# Side-chain changes in a minibinder against a thioredoxin-like protein

The site on this eukaryotic thioredoxin-like protein mixes aromatic and aliphatic side chains with charged and polar ones. A binder must cover the oily surfaces without stranding their polar neighbours. All structures and outcomes below were computed rather than measured.

Target sequence: MSYMLPHLHNGWQVDQAILSEEDRVVVIRFGHDWDPTCMKMDEVLLKIAEKVKNFAAIYVVDITQVPDFNKMYELYDPCTVMFFFRNKHIMIDLGTGNNNKINWALEDSQECIDIIETVYRGARKGRGLVISPKDYSTKYRY

Starting binder sequence: MLTKEEVDRRYELYDLLRDKIRIFMKKGKEAEAEKIYNEMMAVMSELLDALGGSFVKARMATGYFNADFSAPNPELHAAIQKAIDEHFQ

Folding the sequences together gives this model.
């Protein structure tokens, strides 16, 4: 499943992917294709990729192959999803206390679409922080 | 352990390398720009080591990622300079 998502192989490619999208959210999953949490996340990302293609581009990154961002974004979890729009990192308030990333696997395709769409709509209005349509504080608090 | 002057010099180098990447990309010299990018990321790593979490927080507060090669960003510059000054106070 993860092998069917576009891979970025070095820091240059990551930055170029983020820069290349003038009107879409860049969604990046950092982790490993073999990690069980990443596999769950990637299954959802693959299922929705065509549905969200008009407002999102989805990539995967191996954090051992591409260590460039690990310290900067604290990529210490097995699976991390981050959002970018027009070269800006877009934060999302999920109720978890960590607005910088999603560090668990979203298992519901519609929830994932709703999050990406919310990021897209807020980022287009110039917002650097959006509010998640669903509160995850009762499930994932860190 | 880097002094404030050494950190300032590295930040100036980082900013110079960003400009150089922009120039090479405008000329269509992507392979050369990628080499300069790797040099810039090495300088970034030194800044992260020297300044720690305060550097990360300053950058994330402005929302800009490393990929902004195209223009001056006085807000990001001010945030980073403030982080440098506070680290050495």
């Amino acid at each position: 499943m993860s092998y069917m998502l576009p891979h970025l192989h070095n820091g240059w490619q990551v930055d170029q992917a983020i820069l290349s999208e003038e009107d879409r959210v860049v969604v990046i999953r950092f982790g490993h294709d073999w990690d069980p949490t990443c596999m769950k996340m990637d299954e959802v990302l693959l299922k929705i990729a065509e549905k969200v293609k008009n407002f999102a581009a989805i990539y995967v990154v191996d954090i051992t192959q591409v260590p460039d961002f690990n310290k900067m974004y604290e990529l210490y979890d097995p699976c991390t999803v981050m959002f970018f729009f027009r070269n800006k990192h877009i934060m999302i308030d999920l109720g978890t206390g960590n607005n910088n990333k999603i560090n668990w696997a979203l298992e519901d395709s519609q929830e994932c679409i709703d999050i990406i769409e919310t990021v897209y709509r807020g980022a287009r209005k110039g917002r650097g922080l959006v509010i998640s349509p669903k509160d995850y504080s009762t499930k994932y608090r860190y | 352990m880097l002094t404030k002057e050494e950190v300032d010099r590295r930040y100036e180098l980082y900013d110079l390398l960003r400009d150089k990447i922009r120039i090479f990309m405008k000329k269509g010299k992507e392979a050369e720009a990628e080499k300069i990018y790797n040099e810039m990321m090495a300088v970034m790593s030194e800044l992260l080591d020297a300044l720690g979490g305060s550097f990360v927080k300053a950058r994330m507060a402005t929302g800009y990622f490393n990929a902004d090669f195209s223009a001056p960003n006085p807000e990001l510059h001010a945030a980073i300079q403030k982080a440098i000054d506070e680290h050495f106070q």

In the 89-residue starting design, helices 1 and 2 surrounded target W12, helices 2 and 3 met target K71 and M72, and a loop lay across target Y73 and F84. Each step altered the incumbent, the best design so far. Changes always name binder residues.

## Step 1: A33Y

A33, in helix 2, lay against target W12. Predicted engagement fell sharply with tyrosine, and no reliable pose emerged. The ring may have crowded the tryptophan.

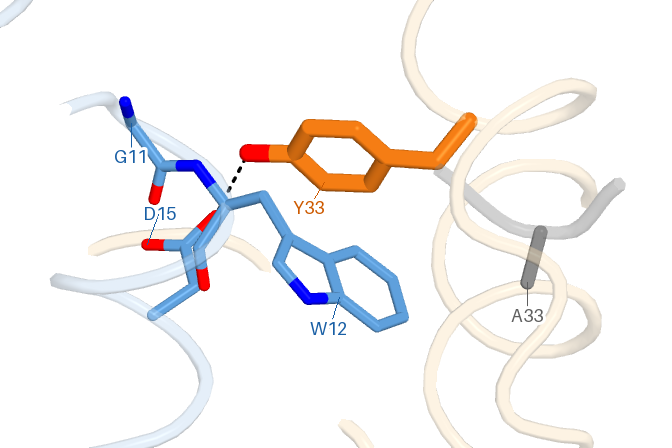
A33Y near target G11, W12 and D15, with the old side chain gray, the new one orange and target residues blue. The close-ups each come from a single predicted structure, whose polar contacts are dashed; the discussion ignores those that don't recur across predictions.

## Step 2: R59H

R59, in helix 3, only grazed target M72. The change seemed to do little to predicted binding, and the incumbent stayed. Histidine rested on M72, as did binder L48 and F55, but binder I21 and E30 left target W12, perhaps offsetting the gain.

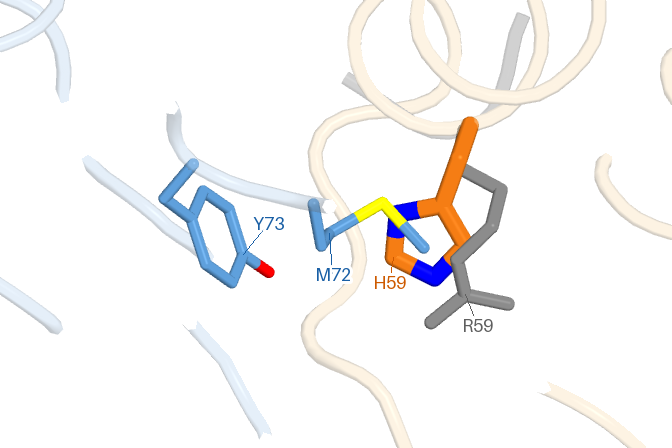
R59H near target M72 and Y73.

## Step 3: Y37G

Y37, in helix 2, covered target G11, W12 and D15, hydrogen-bonding to D15 and the G11 backbone. The variant's predicted affinity was far below the incumbent's, with no dependable pose. Glycine probably left this surface uncovered and may have loosened the helix.

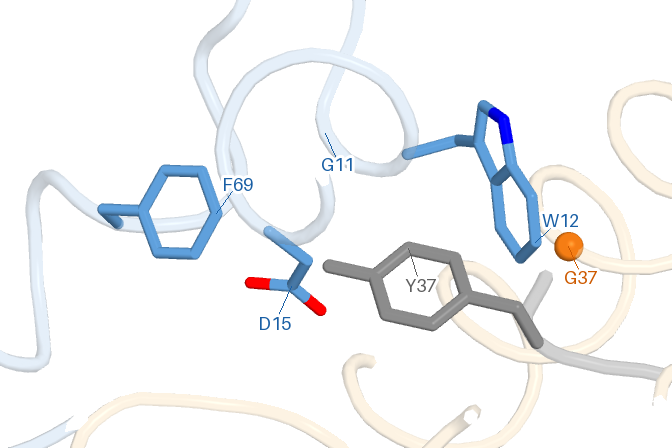
Y37G near target G11, W12, D15 and F69.

## Step 4: Y37F

This change removed only the hydroxyl of the same tyrosine. Predicted engagement was comparable, and Y37 was retained. Phenylalanine covered the same target residues without the hydrogen bonds, suggesting that the ring mattered more than the hydroxyl.

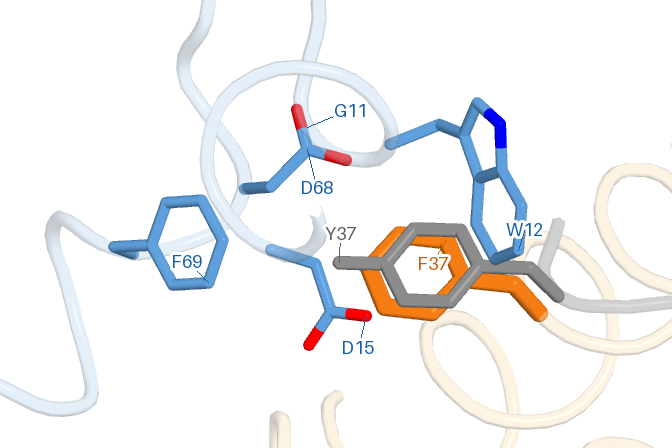
Y37F near target G11, W12, D15, D68 and F69.

## Step 5: A33W, F65N and N66H

A33 touched target W12. In the loop, F65 contacted target D15, I18, F69, Y73 and F84, while N66 skimmed D15, F69 and M72. Together the changes seemed to hurt predicted binding.

Binder N65 hydrogen-bonded to target Y73 and N87, and H66 to D15, but these bonds may not have repaid the lost nonpolar contact. Binder W33 still met W12, so bulk alone did not explain step 1, although binder E30 and E34 lost that contact. No single change could be blamed.

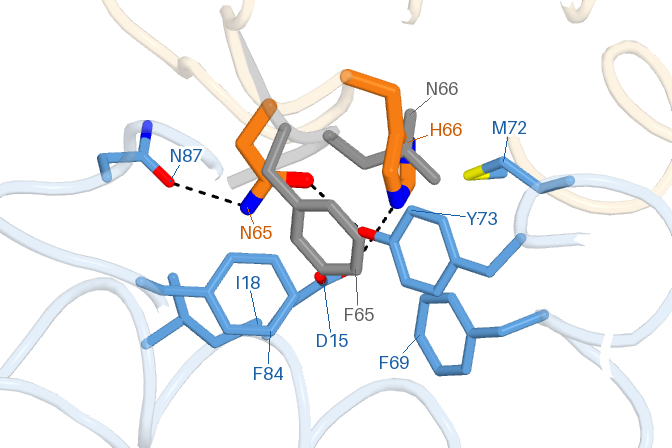
F65N and N66H near target D15, I18, F69, M72, Y73, F84 and N87.

## Step 6: R59S

Serine replaced the arginine at the edge of target M72. Predicted affinity was about the same, and R59 stayed. Serine made no lasting target contact, so this position apparently contributed little.

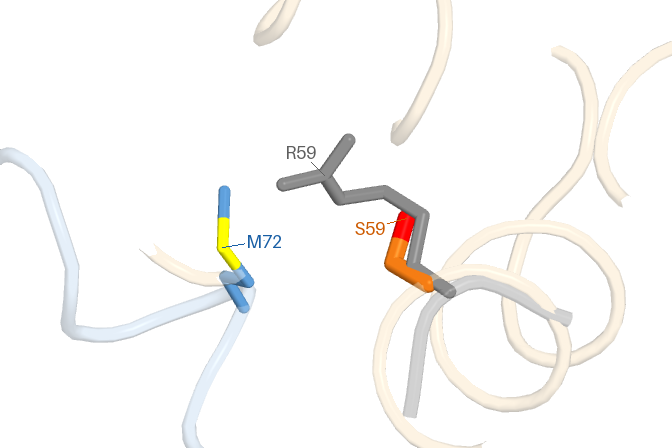
R59S near target M72.

## Step 7: Y64W, F65L and F69I

In the binder loop, Y64 lay on target K88, F65 on the patch around target Y73 and F84, and F69 on target L19. Predicted engagement improved, and this variant became the incumbent.

W64 spanned target N87 and K88, L65 touched I18, Y73 and F84, and I69 kept L19. Binder E30 and A33 lost target W12. The loop may have seated better while staying nonpolar, but the gain belonged to the set as a whole.

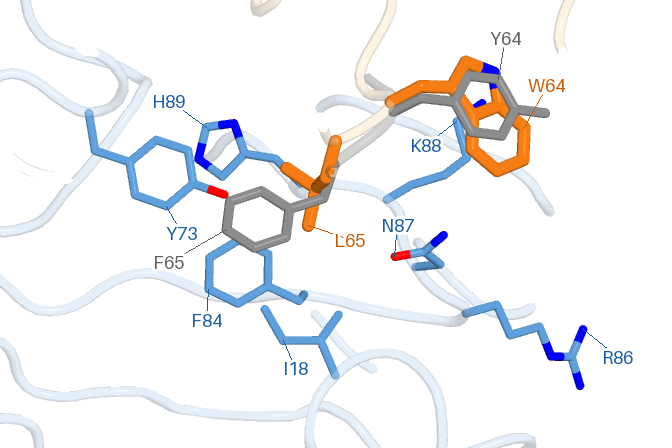
F65L and Y64W near target I18, Y73, F84, R86, N87, K88 and H89.

## Step 8: M41E

M41, in helix 2, rested on target D68 and F69. The change seemed to hurt predicted binding greatly. It placed a carboxylate near target D15 and D68, probably trading nonpolar contact for repulsion.

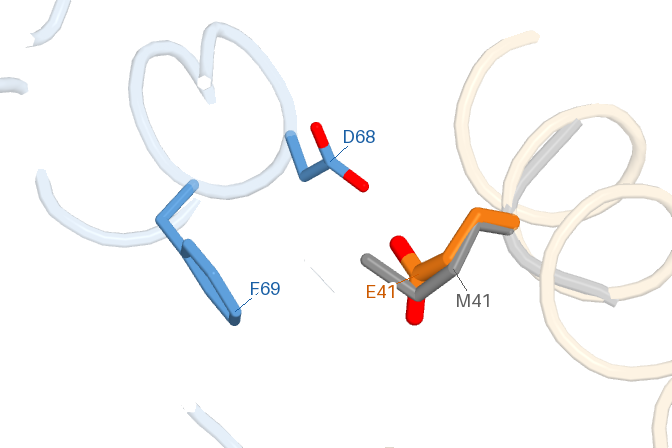
M41E near target D68 and F69.

## Step 9: M44Y

M44, also in helix 2, touched target M72. The variant's predicted affinity was lower. Tyrosine kept that contact, but binder M41 lost target F69, L48 lost M72, and S45 lost its hydrogen bond to K71. The rigid ring may have displaced the helix.

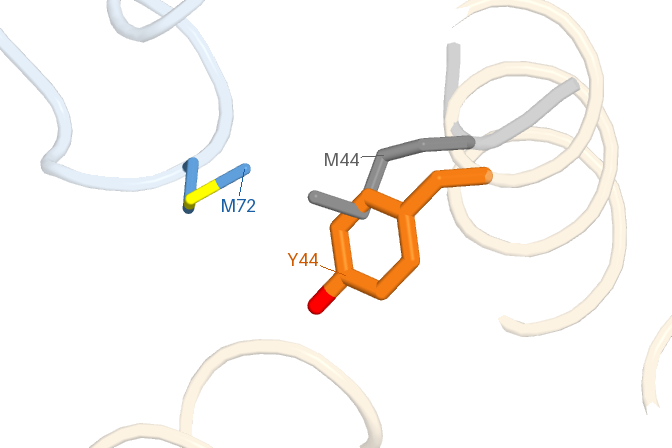
M44Y near target M72.

## Step 10: E34D

E34, in helix 2, lay along target W12. Predicted engagement was greatly reduced. Aspartate still touched W12, while binder D68 lost its hydrogen bond to target N87. Aspartate is shorter and less suited to helices, but the contacts did not explain so large a drop.

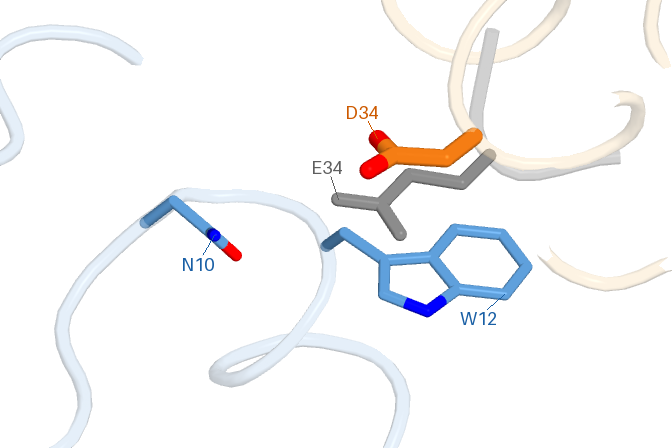
E34D near target N10 and W12.

## Step 11: E34D, M44Y and L65M

The original residues contacted target W12 (E34), M72 (M44), and I18, Y73 and F84 (L65). The combination seemed to hurt predicted binding severely, leaving no credible pose. E34D and M44Y had each been unfavourable alone, so the effect of L65M remained unknown.

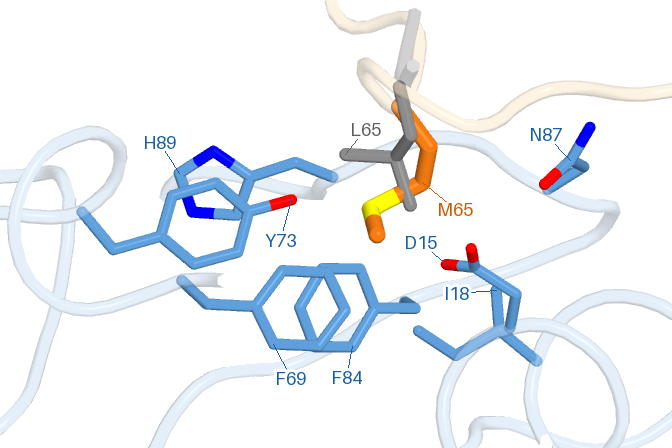
L65M near target D15, I18, F69, Y73, F84, N87 and H89.

## Step 12: Y37L

Leucine replaced the tyrosine over target G11, W12 and D15. Predicted affinity was much lower, and the pose was uncertain. Since phenylalanine had been tolerated earlier, this surface apparently needed a flat ring rather than any nonpolar group.

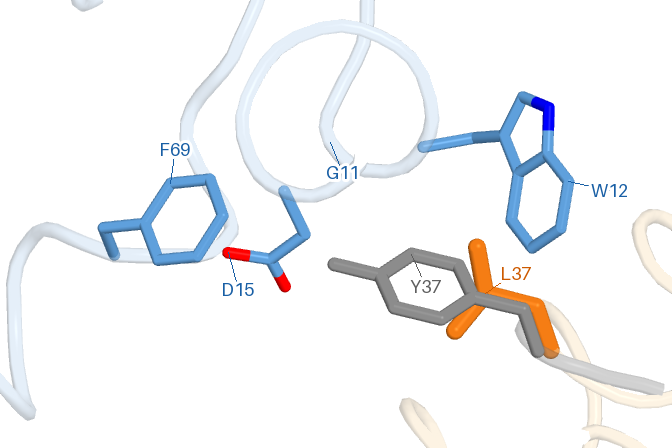
Y37L, superimposed on the earlier design's pose, near target G11, W12, D15 and F69.

## Step 13: M60E

In the starting design, M60 of helix 3 touched target Y73 and N100, and it kept both contacts until this change. Predicted engagement improved, and E60 was carried forward.

Glutamate hydrogen-bonded to N100 despite approaching the like charge of target E74. Binder A33 regained target W12, L65 reached M72 and N66 reached F84, while G63 lost its backbone bond to H89. The new bond and the loop's adjusted contacts may have outweighed the repulsion.

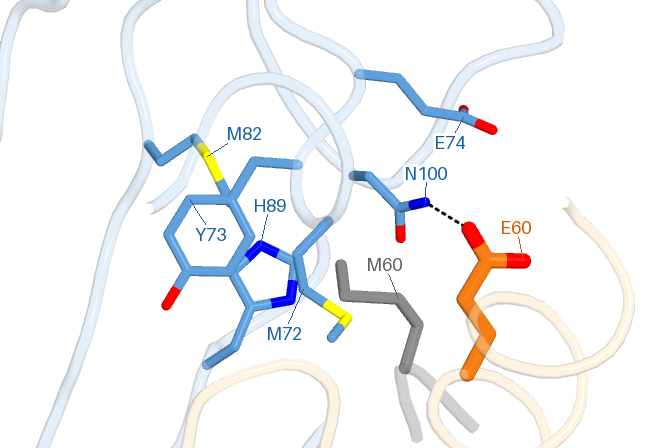
M60E near target M72, Y73, E74, M82, H89 and N100.

## Step 14: M25K, E34K and S45N

M25, in helix 1, and E34 both touched target W12, while S45, in helix 2, brushed target K71. The changes seemed to hurt predicted binding greatly. Both lysines still met W12, K25 hydrogen-bonded to target Q16, and N45 only grazed target D68 and K71. These contacts offered no clear cause.

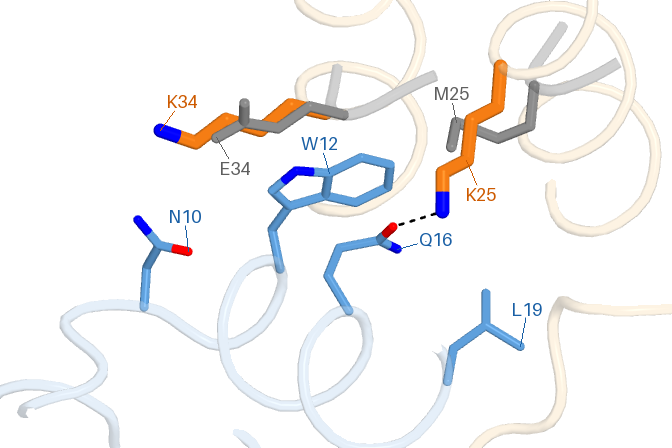
M25K and E34K near target N10, W12, Q16 and L19.

## Step 15: E34K

Here the glutamate beside target W12 was changed alone. Predicted affinity was lower, though less so than in step 14. Lysine kept the contact, and binder E30 joined it. With aspartate also disfavoured, glutamate's length and charge may both have mattered.

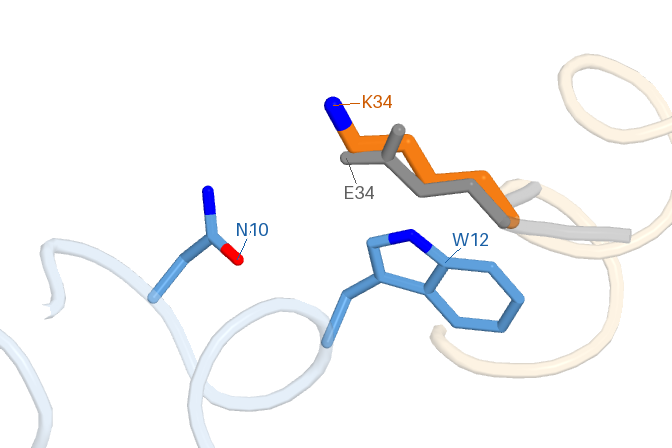
E34K near target N10 and W12.

## Step 16: M25K, E34K and D68S

M25 and E34 flanked target W12, and binder D68, in the loop, hydrogen-bonded to target N87. Predicted engagement was reduced. K25 bonded to target Q16 and S68 to target D15, but binder S70 lost N87, and F55 and V56 left target M72. E34K alone could have accounted for the decline.

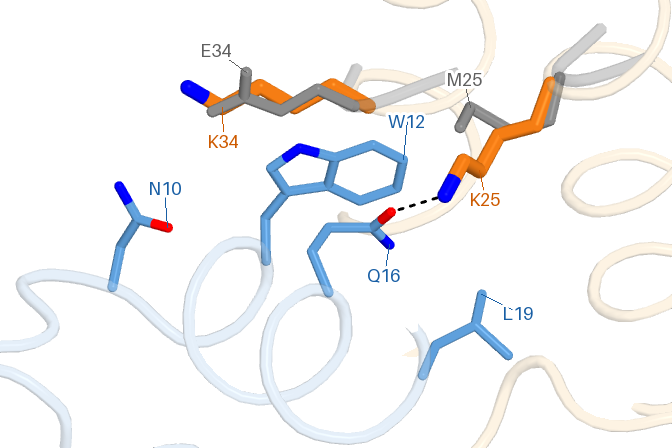
M25K and E34K near target N10, W12, Q16 and L19.

## Step 17: F24L, M25K and E34K

F24, in helix 1, made no persistent target contact, unlike M25 and E34 at target W12. The set seemed to hurt predicted binding greatly. The lysines behaved as before, L24 stayed off the target, and binder V56 lost target M72. F24 may have supported the binder's fold, but it was never changed alone.

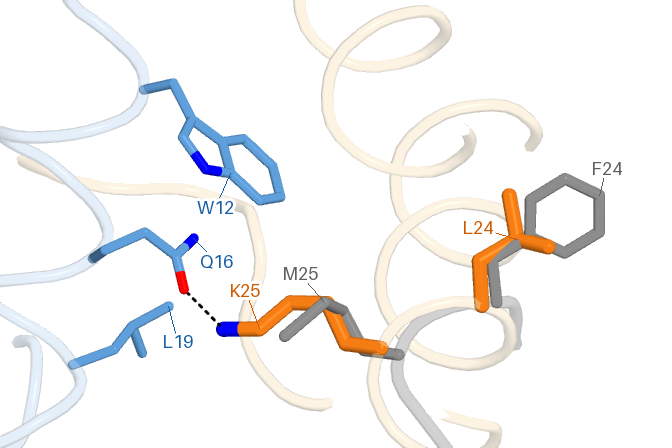
M25K and F24L near target W12, Q16 and L19.

## Step 18: L48I

L48, in helix 2, lay on target K71 and M72. The variant's predicted affinity was lower. Isoleucine kept both contacts, but binder N66 lost its hydrogen bond to the target H89 backbone. Branching nearer the main chain may have shifted the fit.

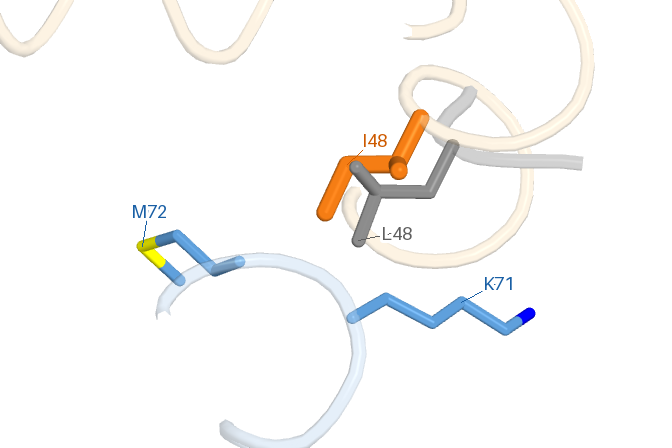
L48I near target K71 and M72.

## The final design

The best design came from step 13 and carried M60E, Y64W, F65L and F69I. Its modelled interface was confident, and its predicted binding was far better than the starting design's.

Final binder sequence: MLTKEEVDRRYELYDLLRDKIRIFMKKGKEAEAEKIYNEMMAVMSELLDALGGSFVKAREATGWLNADISAPNPELHAAIQKAIDEHFQ

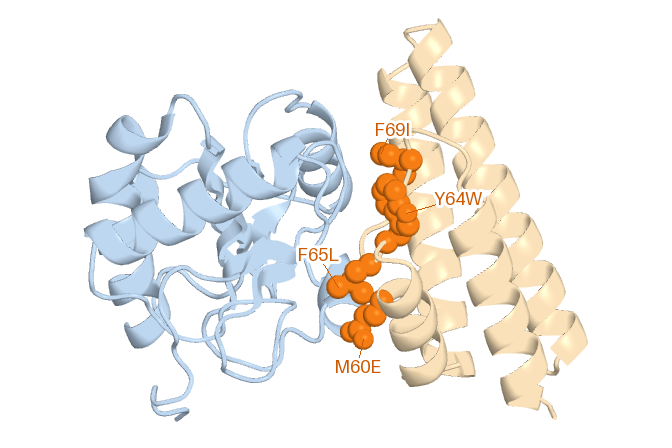
The final complex, with the target pale blue, the binder pale orange and side chains that differ from the start as orange spheres.

## What the predictions favoured

At target W12, the predictions favoured an aromatic ring at binder position 37, either tyrosine or phenylalanine, and glutamate at 34, with I21, M25 and A33 completing the enclosure. Around target F69 and M72, they favoured flexible nonpolar M41 and M44 and leucine at 48. Binder F55 and V56 also covered M72, and D49 formed a salt bridge with target K71. Position 59 was permissive.

Toward the target's strands, they favoured W64, L65 and I69 as a set, and glutamate at 60 to bond with target N100. In the final model, binder N66, D68 and S70 tied the loop to target N87 through hydrogen bonds.

They disfavoured an acid at 41 near target D15 and D68, glycine or leucine at 37, tyrosine at 33 or 44, aspartate or lysine at 34, and isoleucine at 48. Added hydrogen bonds did not by themselves ensure better predicted binding.